Designing a minibinder against the repressor HrcA

The target is HrcA from Lactobacillales, a transcription repressor that controls bacterial heat-shock genes.

Target sequence: MMLTNRQLLILQLIIQLYTETLEPVGSKKLMEVAELPFSSATIRNEMMKLEELGYLEKNHTSSGRVPSNKGYRYYIDNILPRQKQPVALSVRNQIREVFQQSTLEIQDVFRLSADILATLTNYTAISFGPEVKTATLSGFRLVRLNPNQVMAIVVISNGLVENKVYTIPGAIDDSDLEKVVRIINDELIGVPLDIVAKRLKTDLPILMNRYMNSQIQIVKVIQEMMNRFENDRMHVAGRRYLLNYFDHHANVDQLKGIYQLMDDQSKLHQLVTNDHQDIQIRLGSEMDHPLLGDFSLVTASYETPNQDTGMIALLGPKNMPYSNVLSIVKGLREELATTIEDYYRNL

The starting binder is a helical miniprotein of 93 residues: MSRLEKISKIARKFLRLFSKLSGDLDDDVVSAIRRKFGRLIFYLLFYPDPGSTNADKRRKKIDSLEAKLRGAAPDNSELQEEVDELIEELREI

Backbone model:
């Protein structure tokens, strides 16, 4: 059902005022702020019609109204898209300054996107770097440091790098290490990481034993490094802002449950996954999670030049300033895309 | 000394410097420094002959690592001298 232009304007103004004040909105307040060309009686009648349609709710102790969940959904779907809210130049510059640091690795860009989003909004932000399961091995190297230590270095096709120092038996000489490096690169370069992991558990150890008669834990080294790429995908920032929702009625069990959710990469990934190419906004009951009924989740996907998909997300109250939040999320997604493209161009 | 032996020596110098720095740094900073060094060493091993097409990329990677290391302990003159030595050896490879 389509609202009249007058009803749309009144609903929009009530949501904006409620976001600013967190107090029920009356017709007199609407007239003062908006200088509407309608009588107070006309505004009261339209507010009553919006309440009858389910877009507004009564306050039990006053004549004011607050937006309902249906009112927020209608606003998000029908009013918000018509608003033009460009990113303030100062906000865009803040994002650029962080991403233009010459010392960043690409993993840092993904982590910093959550940090910036949380800083600019004062809500909890989540970032997932692009999926690594479709990535392929680009190279593997070992550098001997001393008789019992090597530095292992792995690079994958999306430009990510990991390195770590490992202790190895002193009986493994440089010739054996060189053979292992050769086998890994000959057999596994260009192979998707999930297949690499499978081969490291099956045929590759057998192949290595033909060339080396000593115990080798290099397979374990490579497996651990592959796991680090997946484990480093998720970043959460601004966890402390969750406390703002519980200051008045501290429910320790609910707060504890939400903090546990923020540490659970698998559940959080399922929650924020967005197969739409546009920004998606989900209200509390729409998220199908018992602890998130009073929250709203804003998600946006982005692609790398290799067509891998990453995500940014923001978890905040249902009454968040959606127009401002969307402009920040859009601005961040744009600067992320530019930064990632520049990084891939300079590989 | 061979190129591989030079790289091994540089890696050992880096790890000694890194152990002195990492105790006072946030985990994110520690990870960033480690990754920059790993990428640089991989690049040096993958492109053993410095051609003109790769010289600029190598220089940028060394400069990026230098900036990160100096920023980690800007007021420690002894560590800054160790960074000087490491970076000089990296630039001579």
């Amino acid at each position: 059902m389509m609202l009249t232009n007058r009803q749309l304007l009144i609903l929009q103004l009530i949501i904006q005022l409620y976001t600013e004040t967190l107090e029920p909105v009356g017709s007199k307040k609407l007239m003062e702020v908006a200088e509407l060309p309608f009588s107070s009686a006309t505004i009261r009648n339209e507010m009553m019609k919006l309440e009858e349609l389910g877009y507004l709710e009564k306050n039990h102790t006053s004549s004011g109204r607050v937006p309902s969940n249906k009112g927020y959904r209608y606003y998000i779907d029908n009013i918000l898209p018509r608003q033009k809210q460009p990113v303030a130049l100062s906000v865009r510059n803040q994002i650029r300054e962080v991403f233009q640091q010459s010392t960043l690795e690409i993993q840092d860009v993904f982590r910093l996107s959550a940090d910036i989003l949380a800083t600019l909004t004062n809500y909890t932000a989540i970032s997932f770097g692009p999926e690594v399961k479709t990535a392929t091995l680009s190279g593997f190297r070992l550098v001997r440091l001393n008789p019992n230590q090597v530095m292992a270095i792995v690079v994958i096709s999306n430009g990510l790098v990991e390195n770590k120092v490992y202790t190895i038996p002193g009986a493994i000489d440089d010739s054996d290490l060189e053979k292992v490096v050769r086998i890994i690169n000959d057999e596994l370069i260009g192979v998707p990481l999930d297949i690499v992991a499978k081969r490291l558990k099956t045929d590759l150890p057998i192949l290595m034993n033909r060339y080396m008669n000593s115990q080798i834990q290099i397979v374990k080294v490579i497996q651990e490094m592959m796991n680090r790429f997946e484990n480093d995908r998720m970043h959460v920032a601004g966890r402390r802002y969750l406390l703002n929702y519980f200051d008045h009625h501290a429910n320790v069990d609910q707060l504890k449950g939400i903090y546990q959710l923020m540490d659970d990469q698998s559940k959080l990934h399922q929650l924020v996954t967005n197969d739409h190419q546009d920004i998606q906004i989900r209200l509390g009951s729409e998220m199908d999670h018992p602890l998130l009924g009073d929250f709203s989740l804003v998600t946006a996907s982005y692609e790398t030049p290799n067509q891998d998909t990453g995500m940014i997300a923001l978890l905040g109250p249902k009454n968040m300033p959606y127009s401002n939040v969307l402009s920040i999320v859009k601005g961040l997604r744009e600067e992320l895309a530019t930064t990632i493209e520049d990084y891939y161009r300079n590989l | 000394m061979s190129r591989l032996e030079k790289i091994s020596k540089i890696a050992r110098k880096f790890l000694r410097l890194f152990s002195k720095l990492s105790g006072d740094l946030d985990d994110d900073v520690v990870s960033a420094i480690r990754r920059k060094f790993g990428r640089l060493i991989f690049y040096l091993l993958f492109y053993p002959d410095p051609g003109s097409t790769n010289a600029d990329k190598r220089r940028k990677k060394i400069d990026s690592l230098e900036a990160k290391l100096r920023g980690a302990a800007p007021d420690n003159s002894e560590l800054q001298e160790e960074v000087d030595e490491l970076i000089e050896e990296l630039r001579e490879i």

The site on HrcA includes strands bearing the nonpolar residues Val143, Leu145, Met151, Ile153 and Val155. Its polar residues include Thr103 and Glu105 in a loop, Arg141, Glu162 and Asn163 in strands, and Asp108 and Asp232 in helices.

Every structure and effect described here is a computed prediction, and none comes from a binding measurement. Each mutant is made from the running best, initially the starting binder, and is compared with it.

What does the replacement R34K in binder helix 2 do?

Prediction: It is expected to reduce affinity and is not kept. Binder Arg34 forms a salt bridge with target Glu162, rests against Asn163 and hydrogen bonds to that residue's backbone. Lysine retains only a hydrogen bond from the binder's own backbone to Asn163. Both side chains are positive, which suggests that this spot needs the reach and multiple hydrogen bond donors of arginine.

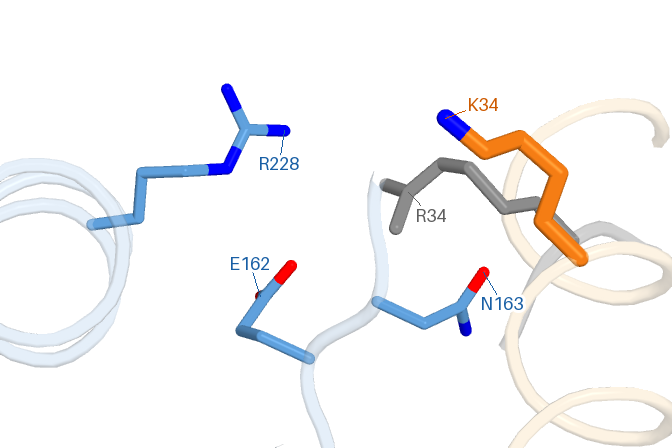
R34K is shown with the old side chain in gray, the new one in orange, and target Glu162, Asn163 and Arg228 in blue. In every panel, a dashed line is a polar contact in that particular model; the text follows the consensus of the predictions, so the two can differ.

How does a mutant with A11Q, R12K, K36R and K57E fare?

Prediction: Predicted affinity is far lower, and the starting binder stays. The mutant cannot be placed reliably on the target, so only the old contacts offer clues. Binder Ala11 sits near target Val143 and Leu145, while binder Arg12 hydrogen bonds to the Leu145 backbone. Binder Lys36 engages target Thr103 and Glu105, and binder Lys57 bonds to the backbone of target Leu347. Glutamine may suit the nonpolar patch poorly, and glutamate cannot donate a hydrogen bond as lysine does, but no single replacement can be blamed.

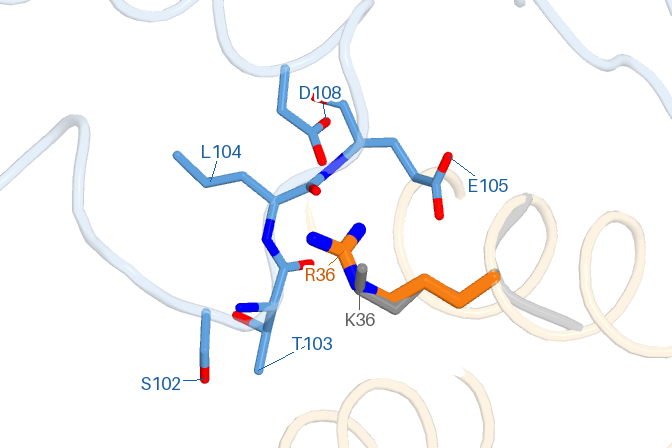
K36R is shown near target Thr103, Glu105 and Asp108, with the mutant laid onto the earlier design's pose.

What follows from R35Y, in binder helix 2?

Prediction: It is predicted to be severely damaging and is dropped. Binder Arg35 lies against target Gln107 and Val161 and forms salt bridges with Glu162 and Asp232. The mutant's binding mode is uncertain, but an uncharged ring cannot make those bridges, which probably explains the loss.

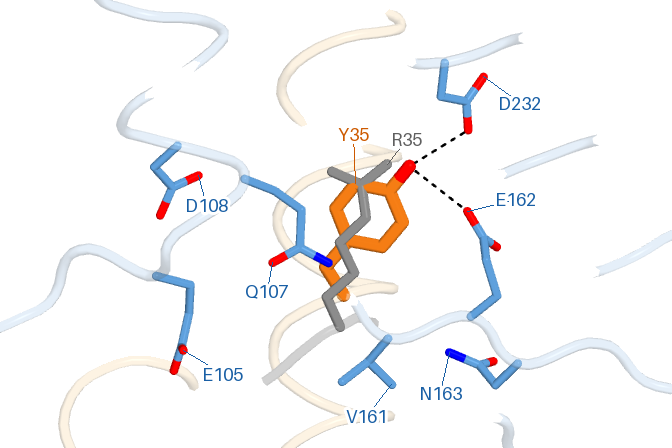
R35Y is shown with target Gln107, Val161, Glu162 and Asp232.

What happens when R12F and L15F in helix 1 join K36R and G38I in helix 2?

Prediction: The set is predicted to be deleterious and is discarded. Binder Ile38 packs against target Met151, Ile153, Val161 and Asn163, where glycine hardly makes contact. However, binder Phe12 loses the hydrogen bond to target Leu145, binder Phe15 loses touch with target Val165, and the salt bridge from position 36 moves from target Glu105 to Asp108. Elsewhere, binder Arg34 loses its hydrogen bonds to target Asn163, and binder Asp28 its salt bridge to target Arg111. The added bulk may shift the binder, costing more in polar contacts than it returns in packing.

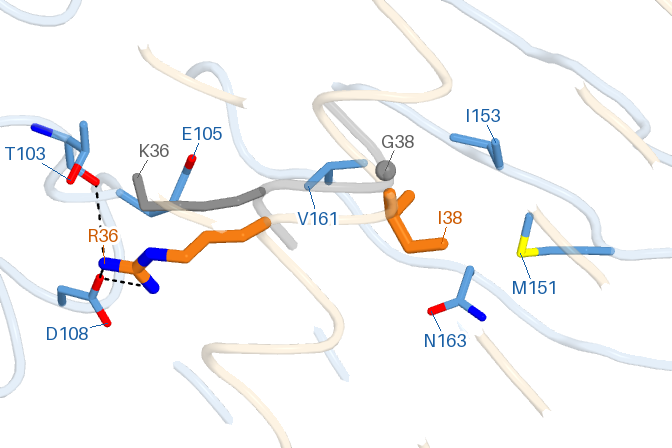
K36R and G38I are shown with target Glu105, Asp108, Met151, Ile153, Val161 and Asn163.

What is the effect of A32G in helix 2?

Prediction: It is expected to enhance affinity, and this mutant becomes the running best. Binder Ala32 only grazes target Asp108, and glycine only grazes Glu105 and Asp108. These faint contacts do not explain the gain.

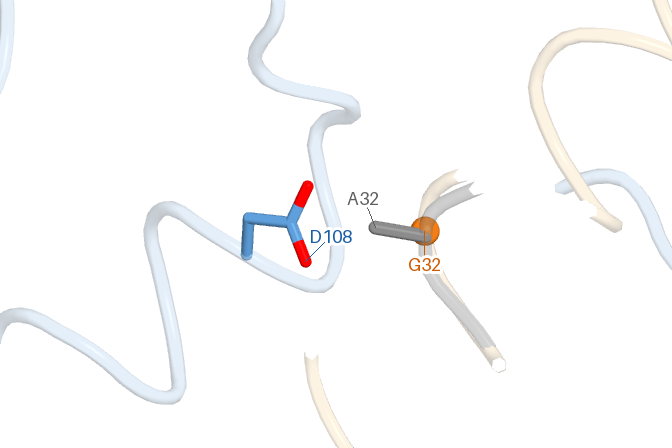
A32G is shown beside target Asp108.

How does the binder respond to R12I, F37G, I41E and L45E?

Prediction: A large drop in affinity is expected, so none is kept. In the running best, binder Arg12 hydrogen bonds to target Leu145, while binder Phe37, Ile41 and Leu45 rest on target Met151, Ile153 and Arg141, respectively. No dependable complex emerges for the mutant. Removing a ring and putting charge against a nonpolar surface are plausible causes, though the effects cannot be separated.

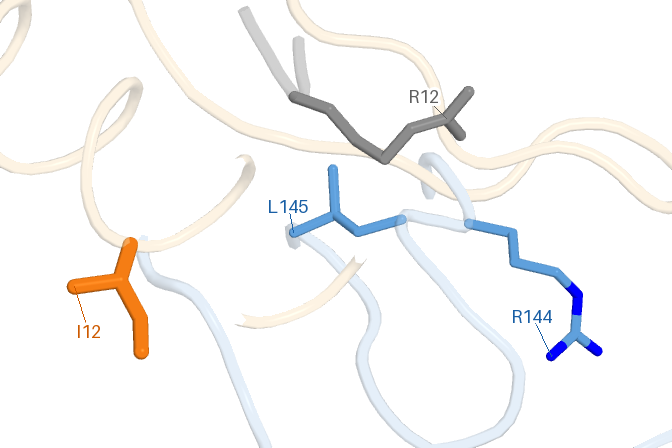
R12I is shown near target Arg144 and Leu145, with the mutant superimposed on the earlier design's pose.

What comes of combining I7F, R34H, F37V and R39L?

Prediction: The combination is predicted to be strongly deleterious, and the running best stands. Binder Ile7 and Phe37 contact target Val143 and Met151, respectively. Binder Arg39 pairs with target Glu105 and hydrogen bonds to Tyr343 and the Gly159 backbone, while binder Arg34 pairs with target Glu162. The new contacts cannot be assigned with confidence, but losing both arginines from an acidic region is a likely contributor.

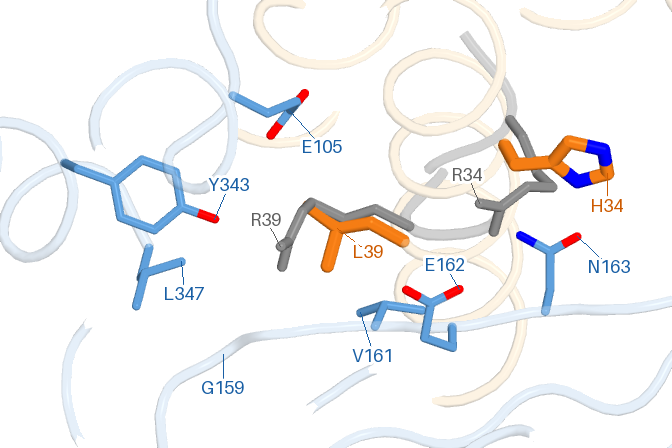
R39L and R34H are shown with target Glu105, Gly159, Glu162, Asn163 and Tyr343.

What does I41L in helix 2 do?

Prediction: It is predicted to be neutral, and Ile41 stays. Either side chain rests against target Ile153, so this contact seems indifferent to how the side chain branches.

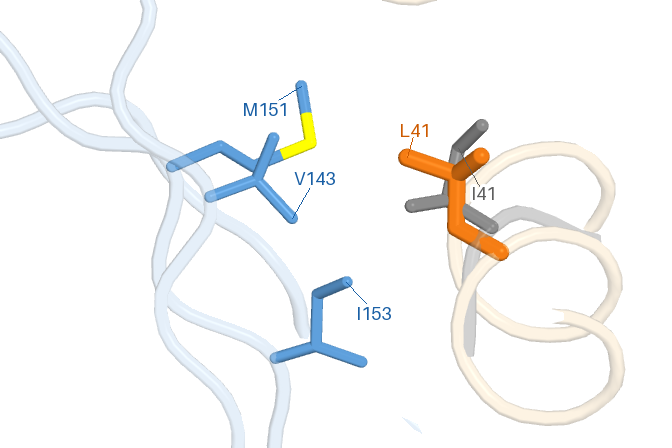
I41L is shown with target Val143, Met151 and Ile153.

How does a mutant carrying D26S, R34A, K36Q and K68R compare?

Prediction: Its predicted affinity is much lower, and it is set aside. Binder Asp26, in a loop, has no stable target contact, and binder Lys68, in helix 3, touches target Thr103. The mutant has no trustworthy placement, but alanine and glutamine cannot preserve the salt bridges from binder Arg34 and Lys36 to target Glu162 and Glu105. Their loss is a reasonable explanation, in line with R34K.

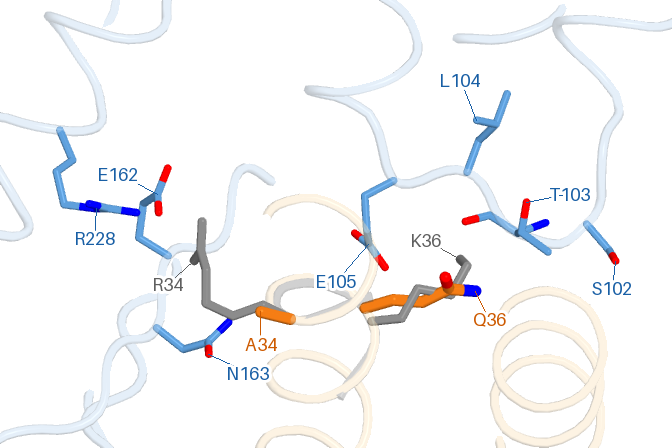
K36Q and R34A are shown with target Thr103, Glu105, Glu162 and Asn163.

What results from pairing S31Q in helix 2 with K68R in helix 3?

Prediction: The pair is predicted to be beneficial, and both replacements enter the running best. Binder position 31 makes no lasting target contact before or after. Binder Arg68 still touches target Thr103 and adds a hydrogen bond to its backbone and a salt bridge to Asp108, despite approaching the positive Arg111. Binder Arg34 also exchanges packing against target Asn163 for another hydrogen bond. The new bonds of Arg68 are the likeliest source of the gain, though it is not tested alone, and the previous mutant probably suffers from its other replacements.

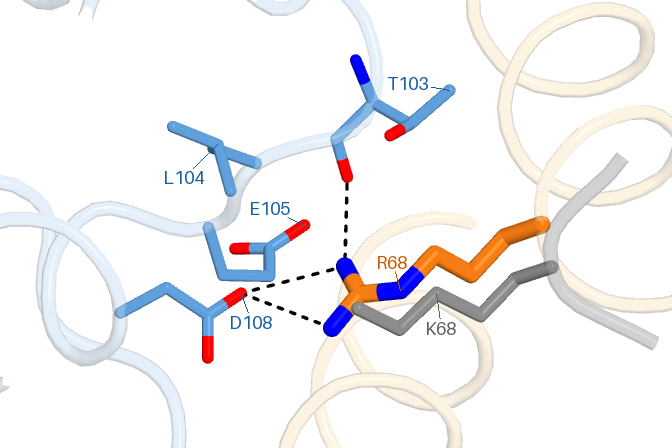
K68R is shown with target Thr103, Leu104, Glu105 and Asp108.

What does I41L do in this new background?

Prediction: Predicted affinity is about the same, so the running best is unchanged. Binder Leu41 now reaches target Val143 as well as Ile153, but the extra contact brings no evident benefit.

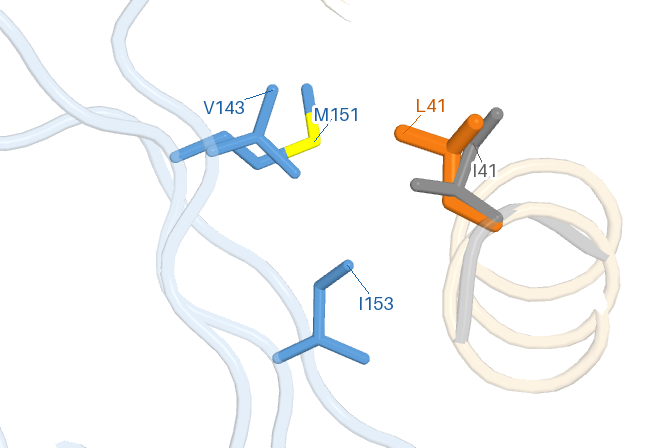
I41L is shown among target Val143, Met151 and Ile153.

What is the outcome of F37S with F42L, both in helix 2?

Prediction: Together they are expected to reduce affinity, and both phenylalanines stay. Binder Ser37 gives up the packing on target Met151 and only brushes Asn163. Binder Leu42 keeps the contacts of Phe42 with target Gly139, Arg141, Ile153 and Val155. Binder Phe46 gains contact with target Gly139, while binder Ile7 loses target Val143. Position 37 looks the more costly change, although the smaller leucine may also contribute.

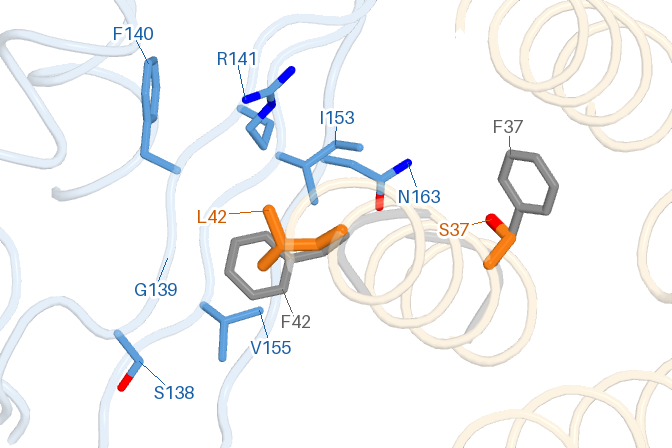
F42L and F37S are shown with target Gly139, Arg141, Ile153, Val155 and Asn163.

How does I33T in helix 2 fare?

Prediction: It is predicted to be tolerated, with no clear change, and is not adopted. Neither side chain engages the target steadily, which fits the outcome.

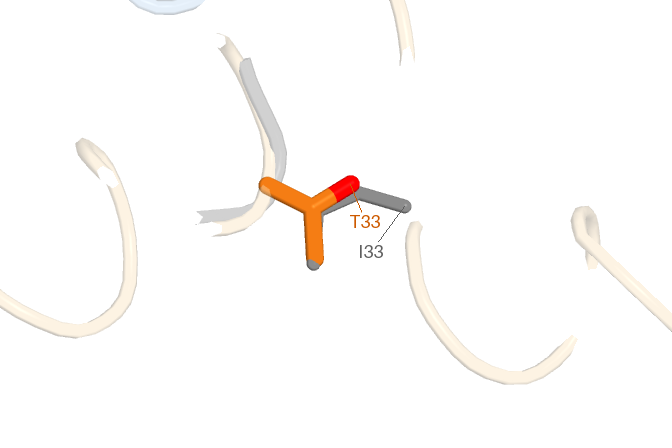
I33T is shown with no target residue close enough to be drawn.

What follows from K57Y in helix 3?

Prediction: Predicted affinity is lower, so lysine remains. Binder Lys57 lies against Leu347, the last residue of the target chain, and hydrogen bonds to its backbone. Tyrosine makes no persistent contact. A flexible, positive side chain seems better suited to this chain end.

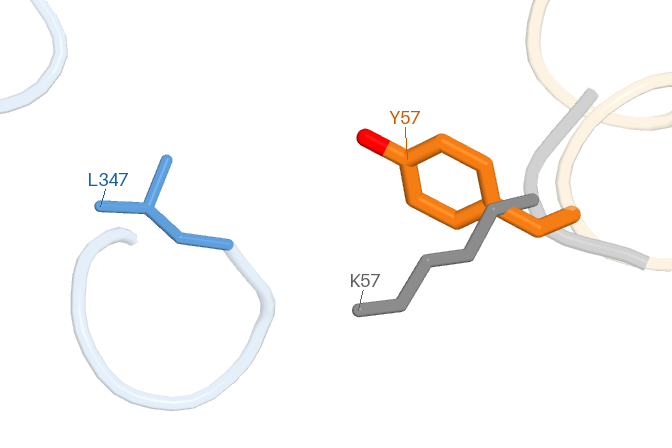
K57Y is shown beside target Leu347.

What happens with A11V in helix 1, F46E in helix 2, and A67I and G71N in helix 3?

Prediction: The set is predicted to be advantageous and is carried forward. Three positions that had only glancing contacts now engage: binder Val11 packs against target Leu145 and Met151, binder Glu46 forms a salt bridge with target Arg141, and binder Ile67 rests on target Thr103. Position 71 still has no steady contact. Nearby packing rearranges, as binder Ile41 gains target Met151, binder Leu15 and Phe37 lose it, and Leu15 also leaves target Leu145. The new contacts plausibly outweigh these losses, but no one replacement can take the credit.

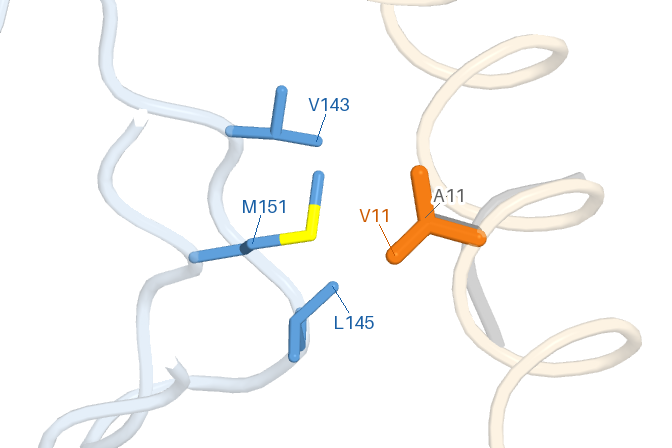
A11V is shown with target Val143, Leu145 and Met151.

The best design overall carries A11V, S31Q, A32G, F46E, A67I, K68R and G71N. Its interface is modelled with confidence, and its predicted affinity is far higher than that of the starting binder.

Final sequence: MSRLEKISKIVRKFLRLFSKLSGDLDDDVVQGIRRKFGRLIFYLLEYPDPGSTNADKRRKKIDSLEIRLRNAAPDNSELQEEVDELIEELREI

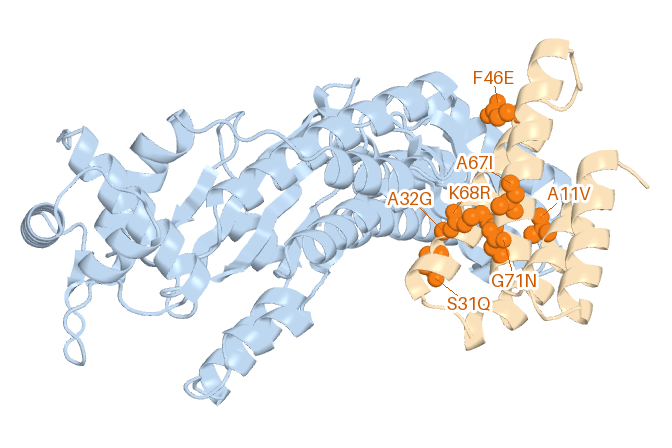
The final complex is shown with the target in pale blue, the binder in pale orange, and side chains that differ from the start as orange spheres.

Against HrcA, the predictions favor long, positive side chains facing the acidic part of the site. Binder Arg34 pairs with target Glu162, binder Arg35 with target Glu162 and Asp232, binder Lys36 and Arg39 with target Glu105, and binder Arg68 with target Asp108. Target Arg141 offers the opposite charge, met by binder Glu46. Binder Ser8, Arg12 and Lys57 supply hydrogen bonds to the target backbone.

Over the strands, the predictions favor nonpolar side chains at binder positions 7, 11, 15, 41, 42 and 45, with isoleucine and leucine about equal at 41, while binder Ile67 adds packing on the target loop. They disfavor lysine at 34, tyrosine at 35 or 57, and combinations that strip away salt bridges, shrink or charge the nonpolar face of helix 2, or add bulk at the expense of existing hydrogen bonds.